The target is a HEPN domain-containing protein, and the sequence used here may cover just one domain of it. The site is a mostly helical surface with a short loop, where alanines and larger hydrophobic residues lie among charged side chains.

Target sequence: MKESEDAFAHGHLGNSVNRSYYAMFTAARALLALKEKDSSKHSGVIALFNQYIVKVGLLPREFSKFLRDAKRLRENSDYGDFVEITKEDAQVQLEDAKKFVEEAGKTLQKMIENPQ

The binder is a nanobody (VHH) of 124 residues, with this starting sequence: EVQLLESGGGEVQPGGSLRLSCAASGFTISDYVTSWYRQAPGKQREWVSIIINDEFSGNAESVKGRFTISRDNAKNTLYLQMSSLRAEDTAVYYCARIGPVGGGSRRDLARVYWGQGTLVTVKP

Folding the sequences together gives this model.
């Protein structure tokens, strides 16, 4: 999380939000790979994550919300400089990404032990 | 073609340090989520650490503050720096390629690749 944390510390909030989102998205795809699921669209990945990871109890419901909120905030950042990203927004995203990555690691253990 | 070769294991005193290496071949390590696992005698394989990319990594609670995952993309190698080692850290340590950072082929989606493991023994 060094570059995301560095971007946050130096006030590069759009960059921080983008990097936090990509970390969570990538972690979600890694979990889905063990279920042999993938999508070429970000929204497809998020839908599959909810269906095959969250709804089956491998991760709590809040993790679907983390992904949806992060995607929305990233899209707002990409729309242009007219959308204000606050420090509070970026901090929440950074903390969500840290939690997501750690919980994804724990979930990989469970999935490898029971590969259904 | 895809291979992972761990090294750096050995015997160490409690409180000691070791650095494990995992040389990757047949793929570019920075394109994949990679991880360390361990298996103690009579136990199931346990997650130790994961690196999503050079920015985001996580550690199991039992090793937080003591172990650090990293990689050297130029050498195509994953590392686990272990410090403050304890008897309960005794295990065979495995590196793993979990899945692609970007989009992947169906073959990548179907398979985790494992190394052969390297034994770490922390003397009583």
């Amino acid at each position: 999380m060094k570059e995301s944390e560095d971007a946050f510390a130096h006030g590069h909030l759009g960059n921080s939000v983008n990097r936090s989102y990509y970390a969570m998205f990538t972690a979600a795809r890694a979990l889905l790979a063990l279920k042999e699921k993938d999508s070429s669209k970000h929204s497809g990945v998020i839908a599959l994550f909810n269906q095959y990871i969250v709804k089956v109890g491998l991760l709590p419901r809040e993790f679907s919300k983390f992904l949806r909120d992060a995607k929305r905030l990233r899209e707002n950042s990409d729309y242009g400089d007219f959308v204000e990203i606050t420090k509070e927004d970026a901090q929440v995203q950074l903390e969500d990404a840290k939690k997501f990555v750690e919980e994804a690691g724990k979930t990989l253990q469970k999935m490898i032990e029971n590969p259904q | 073609e895809v291979q992972l070769l761990e090294s750096g294991g050995g015997e160490v005193q409690p409180g000691g340090s070791l650095r494990l290496s995992c040389a990757a071949s047949g793929f570019t390590i920075s394109d994949y989520v990679t991880s360390w696992y361990r298996q103690a005698p009579g136990k199931q394989r346990e997650w130790v650490s994961i690196i999503i990319n050079d920015e985001f990594s996580g550690n199991a609670e039992s090793v937080k503050g003591r172990f650090t995952i990293s990689r050297d993309n130029a050498k195509n190698t994953l590392y686990l720096q272990m410090s403050s080692l304890r008897a309960e850290d005794t295990a065979v340590y495995y590196c793993a390629r979990i899945g692609p950072v970007g989009g992947g082929s169906r073959r990548d989606l179907a398979r985790v690749y494992w190394g052969q493991g390297t034994l770490v023994t922390v003397k009583p």

Numbering runs sequentially along each chain and follows no antibody scheme. All structures and binding effects described here are computed, and none was measured.

At the start, the binder's CDR2 lies against target Ala23, Thr26 and Val101, and its CDR3 reaches the stretch from target Arg29 to Asp38. Framework residues Tyr37, Trp47 and Trp114 meet the target helix carrying Gly105, Gln109 and Ile112. Each variant mutates the binder and is compared with the running best from which it is made.

I50H/I52W/F56I changes CDR2, where Ile50 touches target Gly105, Ile52 meets target Thr26, Ala27 and Val101, and Phe56 covers a patch including target Ala23, Leu94 and Ala97. The modelled interface deteriorates sharply. No reliable pose emerges, so the cause is uncertain, though tryptophan may be too large for a spot so close to the helices.

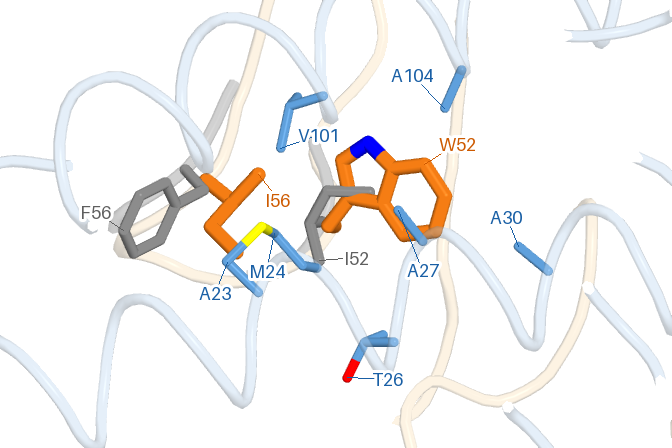
F56I and I52W overlaid on the earlier pose near target Ala23, Thr26 and Val101, with old side chains gray, new ones orange and target residues blue. Throughout, dashed lines are the polar contacts of just the one model drawn; a bond that most other predictions lack is treated as absent in the text.

V33D/I98M replaces CDR1 Val33, which rests on target Ala30, and CDR3 Ile98, which contacts target Leu108. The pair is predicted to be strongly deleterious, and the binder cannot be placed with confidence. Burying a carboxylate against alanine would be costly, but its effect cannot be separated from that of the methionine.

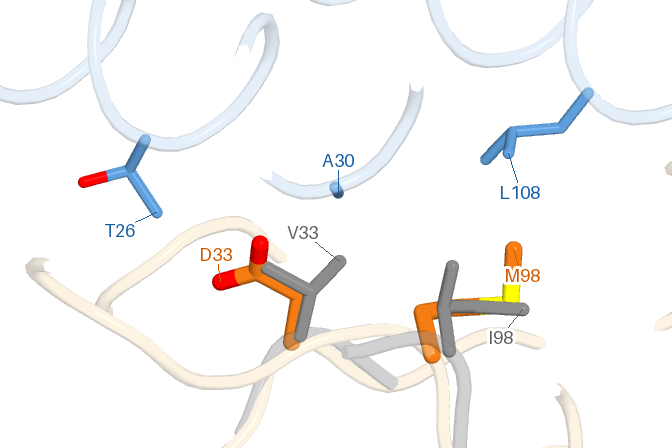
V33D and I98M overlaid on the earlier pose, with target Thr26, Ala30 and Leu108.

I52L/S57T/G103P alters Ile52, on target Thr26, Ala27 and Val101, along with Ser57, which grazes target Met1 and Val101, and CDR3 Gly103, which grazes target Arg29. The variant comes out ahead in the prediction and becomes the running best. Leu52 trades target Ala27 for Ala23, Thr57 stays marginal, and Pro103 settles against target Tyr22, Phe25 and His42, while binder Leu109 leaves target Ala33. Proline plausibly adds nonpolar contact and stiffens the loop, although the gain belongs to the three mutations jointly.

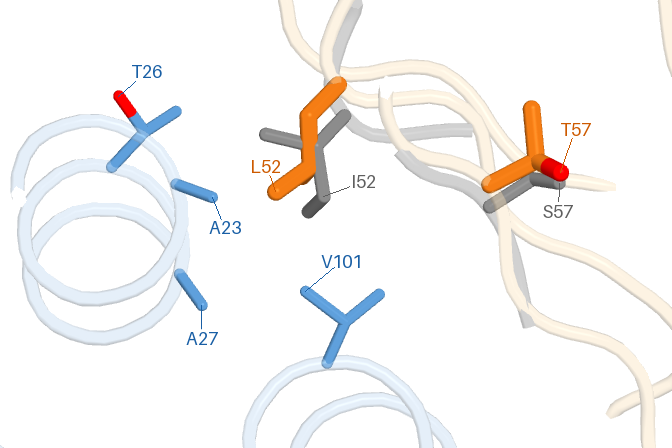
I52L and S57T beside target Ala23, Thr26, Ala27 and Val101.

G58V/P103E/V112I exchanges that proline, together with CDR2 Gly58, lightly touching target Val101 and Glu102, and CDR3 Val112, on target Leu34. The modelled interaction gets much weaker. Val58 and the new isoleucine both add contacts, but Glu103 leaves the aromatic patch and only brushes target Arg29. Lost ring packing or crowding at position 58 could be responsible.

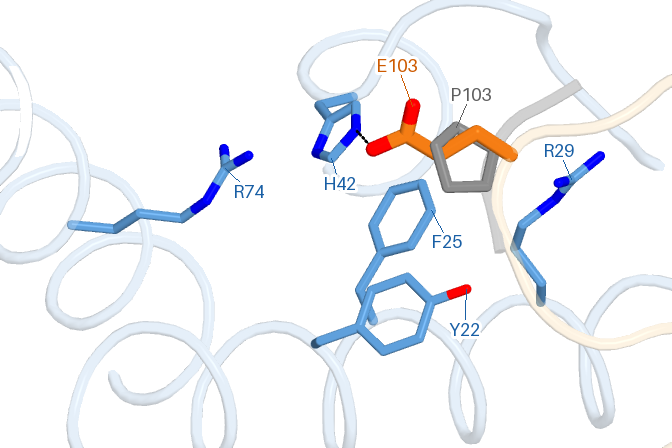
P103E with target Tyr22, Phe25, Arg29 and His42.

N53T changes a CDR2 asparagine that has no persistent contact with the target. The modelled interface improves greatly, and the mutation is carried forward. Thr53 itself only skims target Thr26, too little to explain the gain. Elsewhere, binder Leu109 returns to target Ala33 and binder Ala110 forms a backbone hydrogen bond with it, while binder Glu55 loses its salt bridge to target Arg19 and binder Pro103 leaves target Tyr22. The branched threonine may act indirectly, shaping CDR2 and adjusting how the whole binder sits.

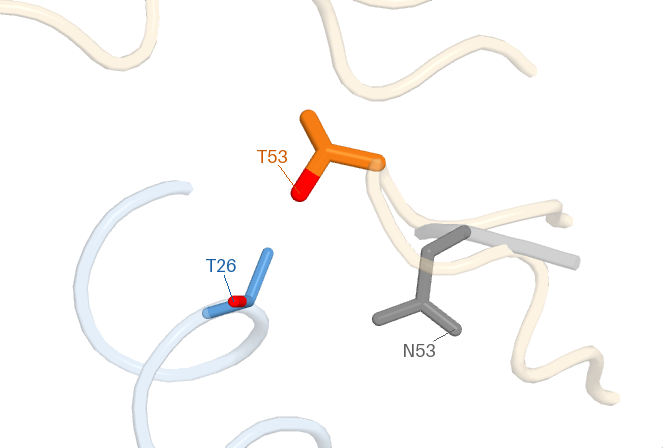
N53T near target Thr26, with the old binder overlaid on the new pose.

D54Y/F56L replaces CDR2 Asp54, which has a backbone hydrogen bond to target Arg19, and Phe56, now seated on target Ala23, Leu94, Ala97, Lys98 and Val101. This variant comes out far behind in the prediction. Tyr54 finds target Tyr22, while Leu56 lies on target Glu3, Arg19 and Ala23. Losing hold of the helix bearing target Ala97 is a likely cost, though the change at 54 may contribute.

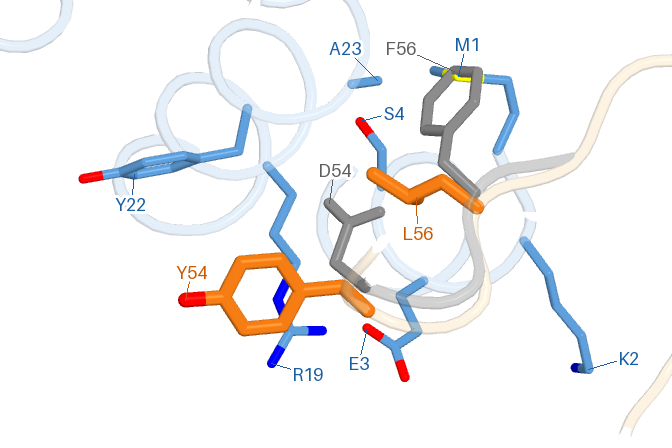
D54Y and F56L among target Glu3, Arg19, Tyr22 and Ala23.

F56Y adds a hydroxyl to the ring that spans target Ala23 and the Leu94 to Val101 stretch. It is predicted to be deleterious. Tyr56 hydrogen bonds to the backbone of target Lys98 but gives up target Leu94, and the bond between binder Ala110 and target Ala33 disappears. The patch seems to suit a wholly nonpolar ring, with the new hydrogen bond failing to repay the disturbed fit.

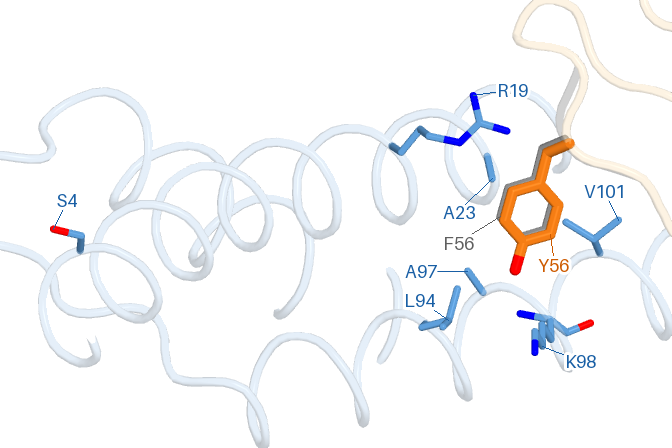
F56Y with target Ala23, Leu94, Ala97, Lys98 and Val101.

D54E/A110S lengthens Asp54, bonded to target Arg19, and adds a hydroxyl to CDR3 Ala110, which bonds to target Ala33 and touches target Glu36. The modelled interface deteriorates markedly. Glu54 makes no lasting contact, and Ser110 keeps target Glu36 but loses the backbone bond. These modest substitutions may upset local backbone geometry, and the return of binder Glu55's salt bridge does not compensate.

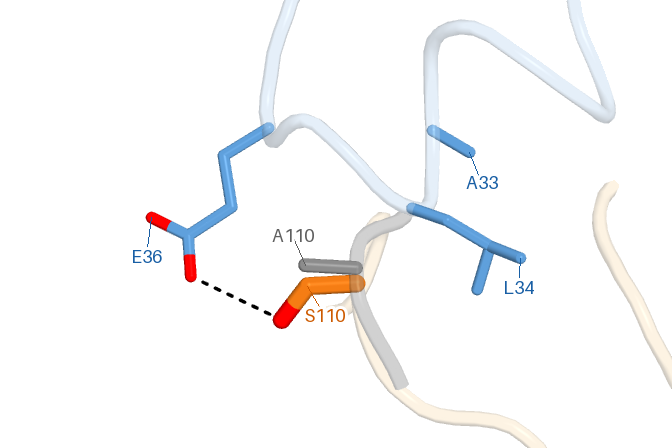
A110S beside target Ala33, Leu34 and Glu36.

V33L/L109F enlarges Val33, on target Ala30, and CDR3 Leu109, on target Ala33. The modelled interaction becomes far weaker. Phe109 reaches target Glu36 as well as Ala33, but binder Leu33 hardly meets target Ala30. The shorter valine may fit that spot better, although the contacts do not account for so large a drop.

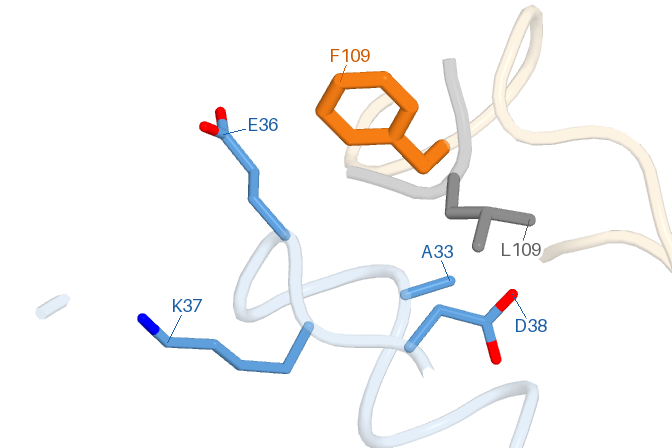
L109F with target Ala33, Glu36, Lys37 and Asp38.

G58I puts a branched side chain on a CDR2 glycine that just reaches target Val101. The mutation is predicted to be highly deleterious by itself, leaving no dependable pose. There is probably too little room for it beside the target helix, or the binder needs a backbone shape that glycine adopts more easily.

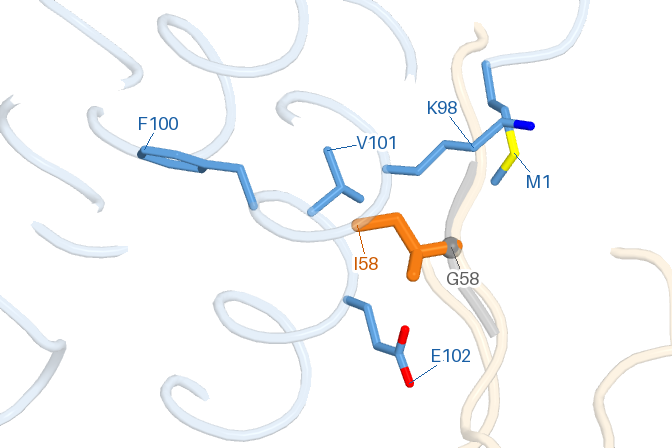
G58I overlaid on the earlier pose, near target Lys98, Val101 and Glu102.

I50K/F56M changes Ile50, in light contact with target Val101 and Leu108, and Phe56, on its patch around target Ala23 and Ala97. The variant falls far behind in the prediction, with no settled binding mode. Lysine would bring charge into nonpolar surroundings and methionine would remove the flat ring, and either could be costly.

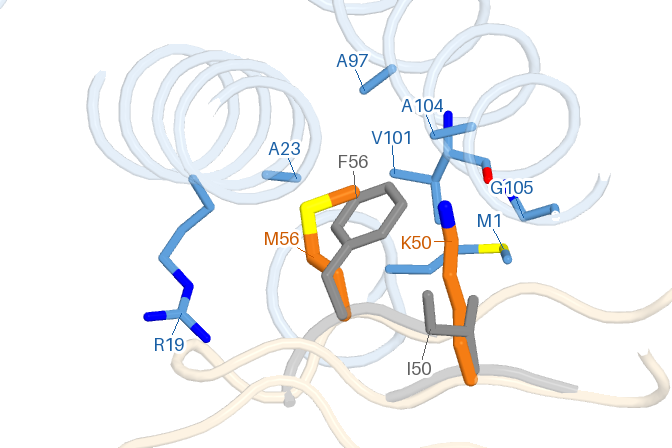
I50K and F56M overlaid on the earlier pose, with target Ala23, Ala97, Val101 and Gly105.

I50L/G58H/G102P alters three lightly engaged residues: Ile50 near target Val101 and Leu108, Gly58 near target Val101, and CDR3 Gly102 near target Arg29 and Asp38. The modelled interface deteriorates severely, and the binder's placement is uncertain. Bulk at 58 is a plausible cause given G58I, but proline could also distort CDR3.

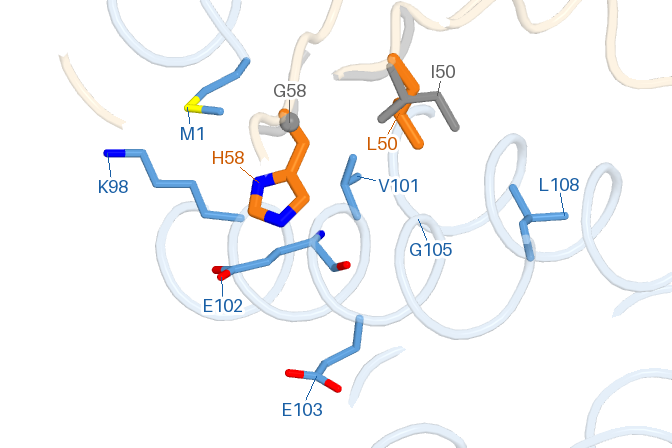
I50L and G58H overlaid on the earlier pose, with target Val101, Glu102, Gly105 and Leu108.

V112I extends a CDR3 valine that now leans on target Ile112. It is predicted to be neutral and is not kept. The new side chain meets the same partner, suggesting that the extra carbon is tolerated but buries little useful surface.

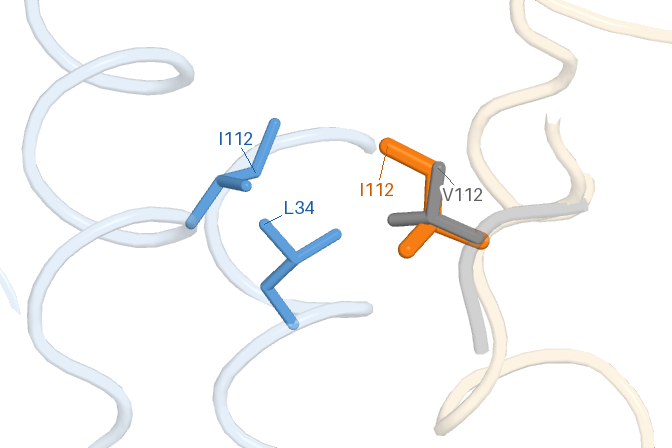
V112I beside target Leu34 and Ile112.

E55Q removes the charge from CDR2 Glu55, which has no stable target partner in the running best. The modelled interaction is essentially unchanged, so glutamate stays. Gln55 merely brushes target Met1, Lys2 and Glu3, consistent with a peripheral position where charge matters little.

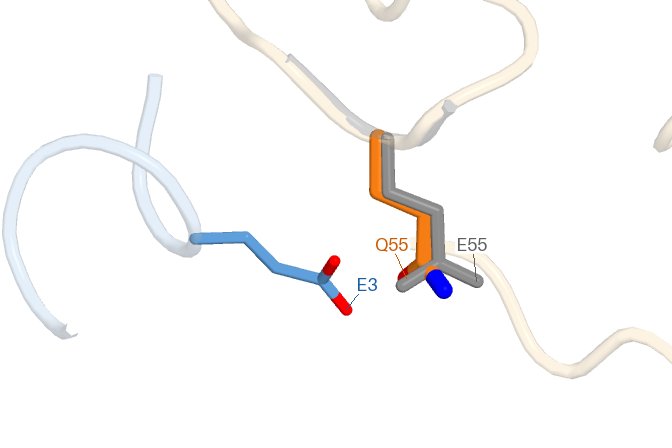
E55Q near target Glu3.

F56L/G99M replaces Phe56, on the patch around target Ala97, and CDR3 Gly99, in glancing contact with target Ala33. The pair comes out far behind in the prediction and yields no trustworthy pose. Loss of the aromatic ring is again a candidate cause, although methionine might also crowd CDR3.

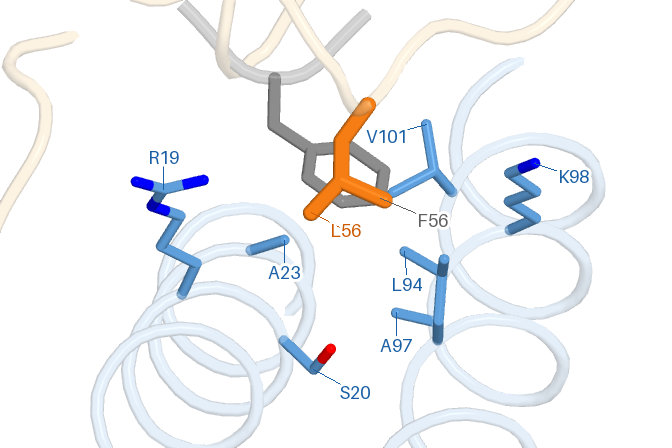
F56L with target Ala23, Leu94, Ala97 and Val101.

I98Y/A110G changes Ile98, against target Leu108, and Ala110, which touches target Glu36 and bonds to the backbone of target Ala33. The modelled interaction gets stronger, and both mutations join the running best. Tyr98 still contacts target Leu108, and Gly110 keeps the backbone bond while releasing target Glu36. Binder Val101 now lies against target Arg29 and Ala30, and binder Arg106 forms a salt bridge with target Asp38. CDR3 appears to seat better as a whole, though neither mutation can be credited alone.

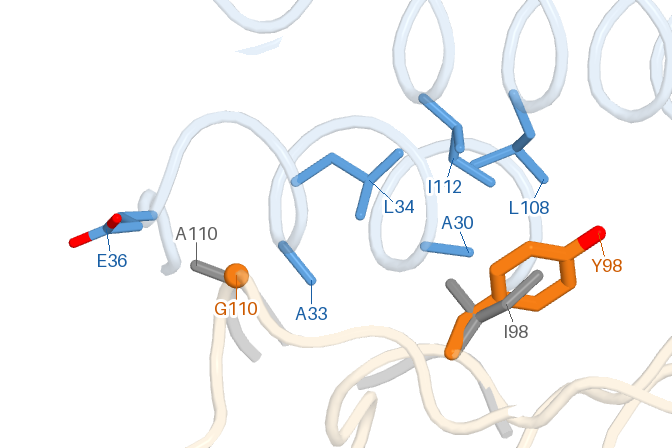
I98Y and A110G with target Ala30, Ala33, Glu36 and Leu108.

F56D/T57W/Y98K replaces Phe56 on its largely nonpolar patch, Thr57 at the edge of target Val101, and Tyr98 on target Leu108. The combination is predicted to be strongly deleterious, and no convincing complex forms. Charges at two hydrophobic contacts would probably be expensive to strip of water, and the tryptophan may add crowding.

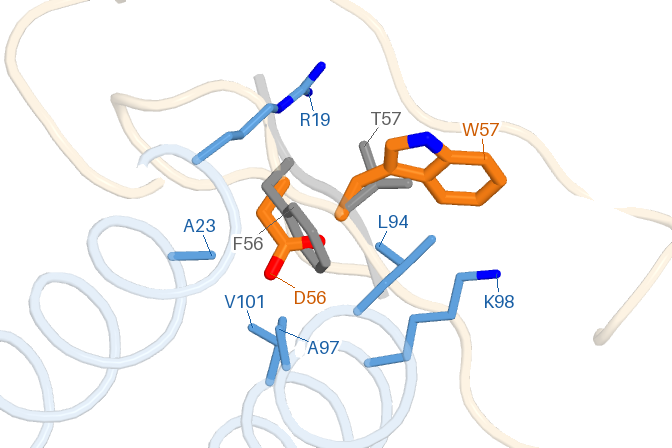
F56D and T57W overlaid on the earlier pose, with target Ala23, Leu94, Ala97 and Val101.

L52I restores the starting residue where Leu52 contacts target Ala23, Thr26 and Val101. It comes out level in the prediction, so leucine remains. Ile52 adds target Ala27, while binder Phe56 slips off target Lys98 and Val101, and such shifts may cancel. The tie hints that I52L was not the main source of the earlier joint gain, though the background has since changed.

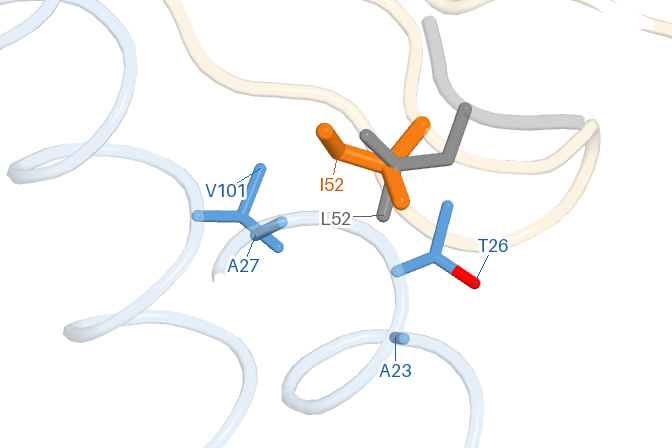
L52I among target Ala23, Thr26, Ala27 and Val101.

I50F/F56Y/G58K enlarges Ile50, which skims target Val101, Gly105 and Leu108, Phe56, on the patch around target Ala97, and Gly58, close to target Val101 and Glu102. The modelled interface deteriorates greatly, leaving the pose unresolved. Tyrosine at 56 and bulk at 58 are each unfavorable in single mutants, so the result says little about phenylalanine at 50.

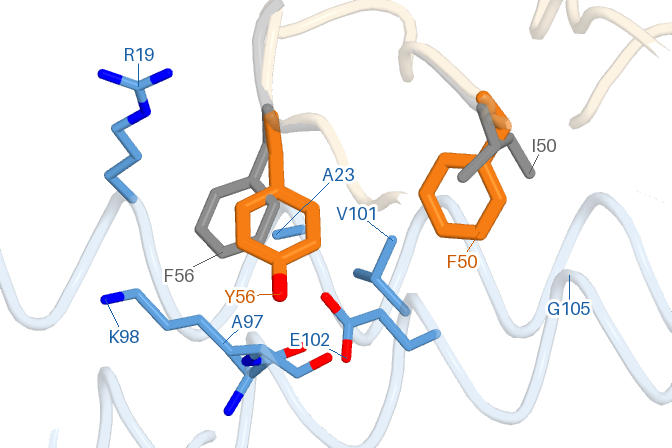
I50F and F56Y overlaid on the earlier pose, with target Ala23, Ala97, Val101 and Gly105.

The overall best design is I52L/N53T/S57T/I98Y/G103P/A110G. It comes out far ahead of the start in the prediction, with a confidently modelled interface.

Its sequence is: EVQLLESGGGEVQPGGSLRLSCAASGFTISDYVTSWYRQAPGKQREWVSIILTDEFTGNAESVKGRFTISRDNAKNTLYLQMSSLRAEDTAVYYCARYGPVGPGSRRDLGRVYWGQGTLVTVKP

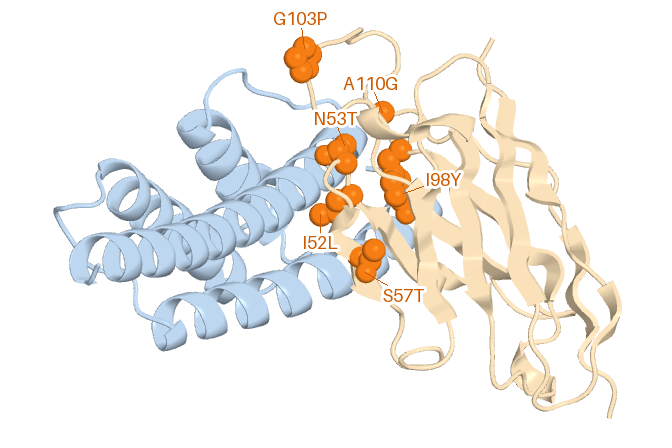
The whole final complex, with the target pale blue, the binder pale orange and side chains that differ from the start as orange spheres.

Against this target, the predictions favor closely fitted hydrophobic side chains on the helices. In CDR2, that means phenylalanine at 56, bridging target Ala23 and the Leu94 to Val101 stretch, and leucine or isoleucine at 52. They also favor threonine at 53 and glycine at 58, which matter greatly despite making little contact. Binder Val33 covers target Ala30, framework Tyr37, Trp47 and Trp114 line the target helix from Glu102 to Ile112, and binder Lys64 pairs with target Glu102, although no variant tests these framework residues.

In CDR3, the favored arrangement has Tyr98 on target Leu108 together with Gly110, whose backbone bonds to target Ala33. Binder Val101 and Leu109 supply nonpolar packing, binder Arg106 pairs with target Asp38, and position 112 accepts valine or isoleucine. Thr57 and Pro103 are supported only as part of a group.

The predictions disfavor replacing Phe56, even with tyrosine, and adding bulk at 58. With less certainty, because the evidence comes from combined mutations, they also disfavor charge at binder positions 33, 50 and 98, and changes that cost the backbone hydrogen bond to target Ala33.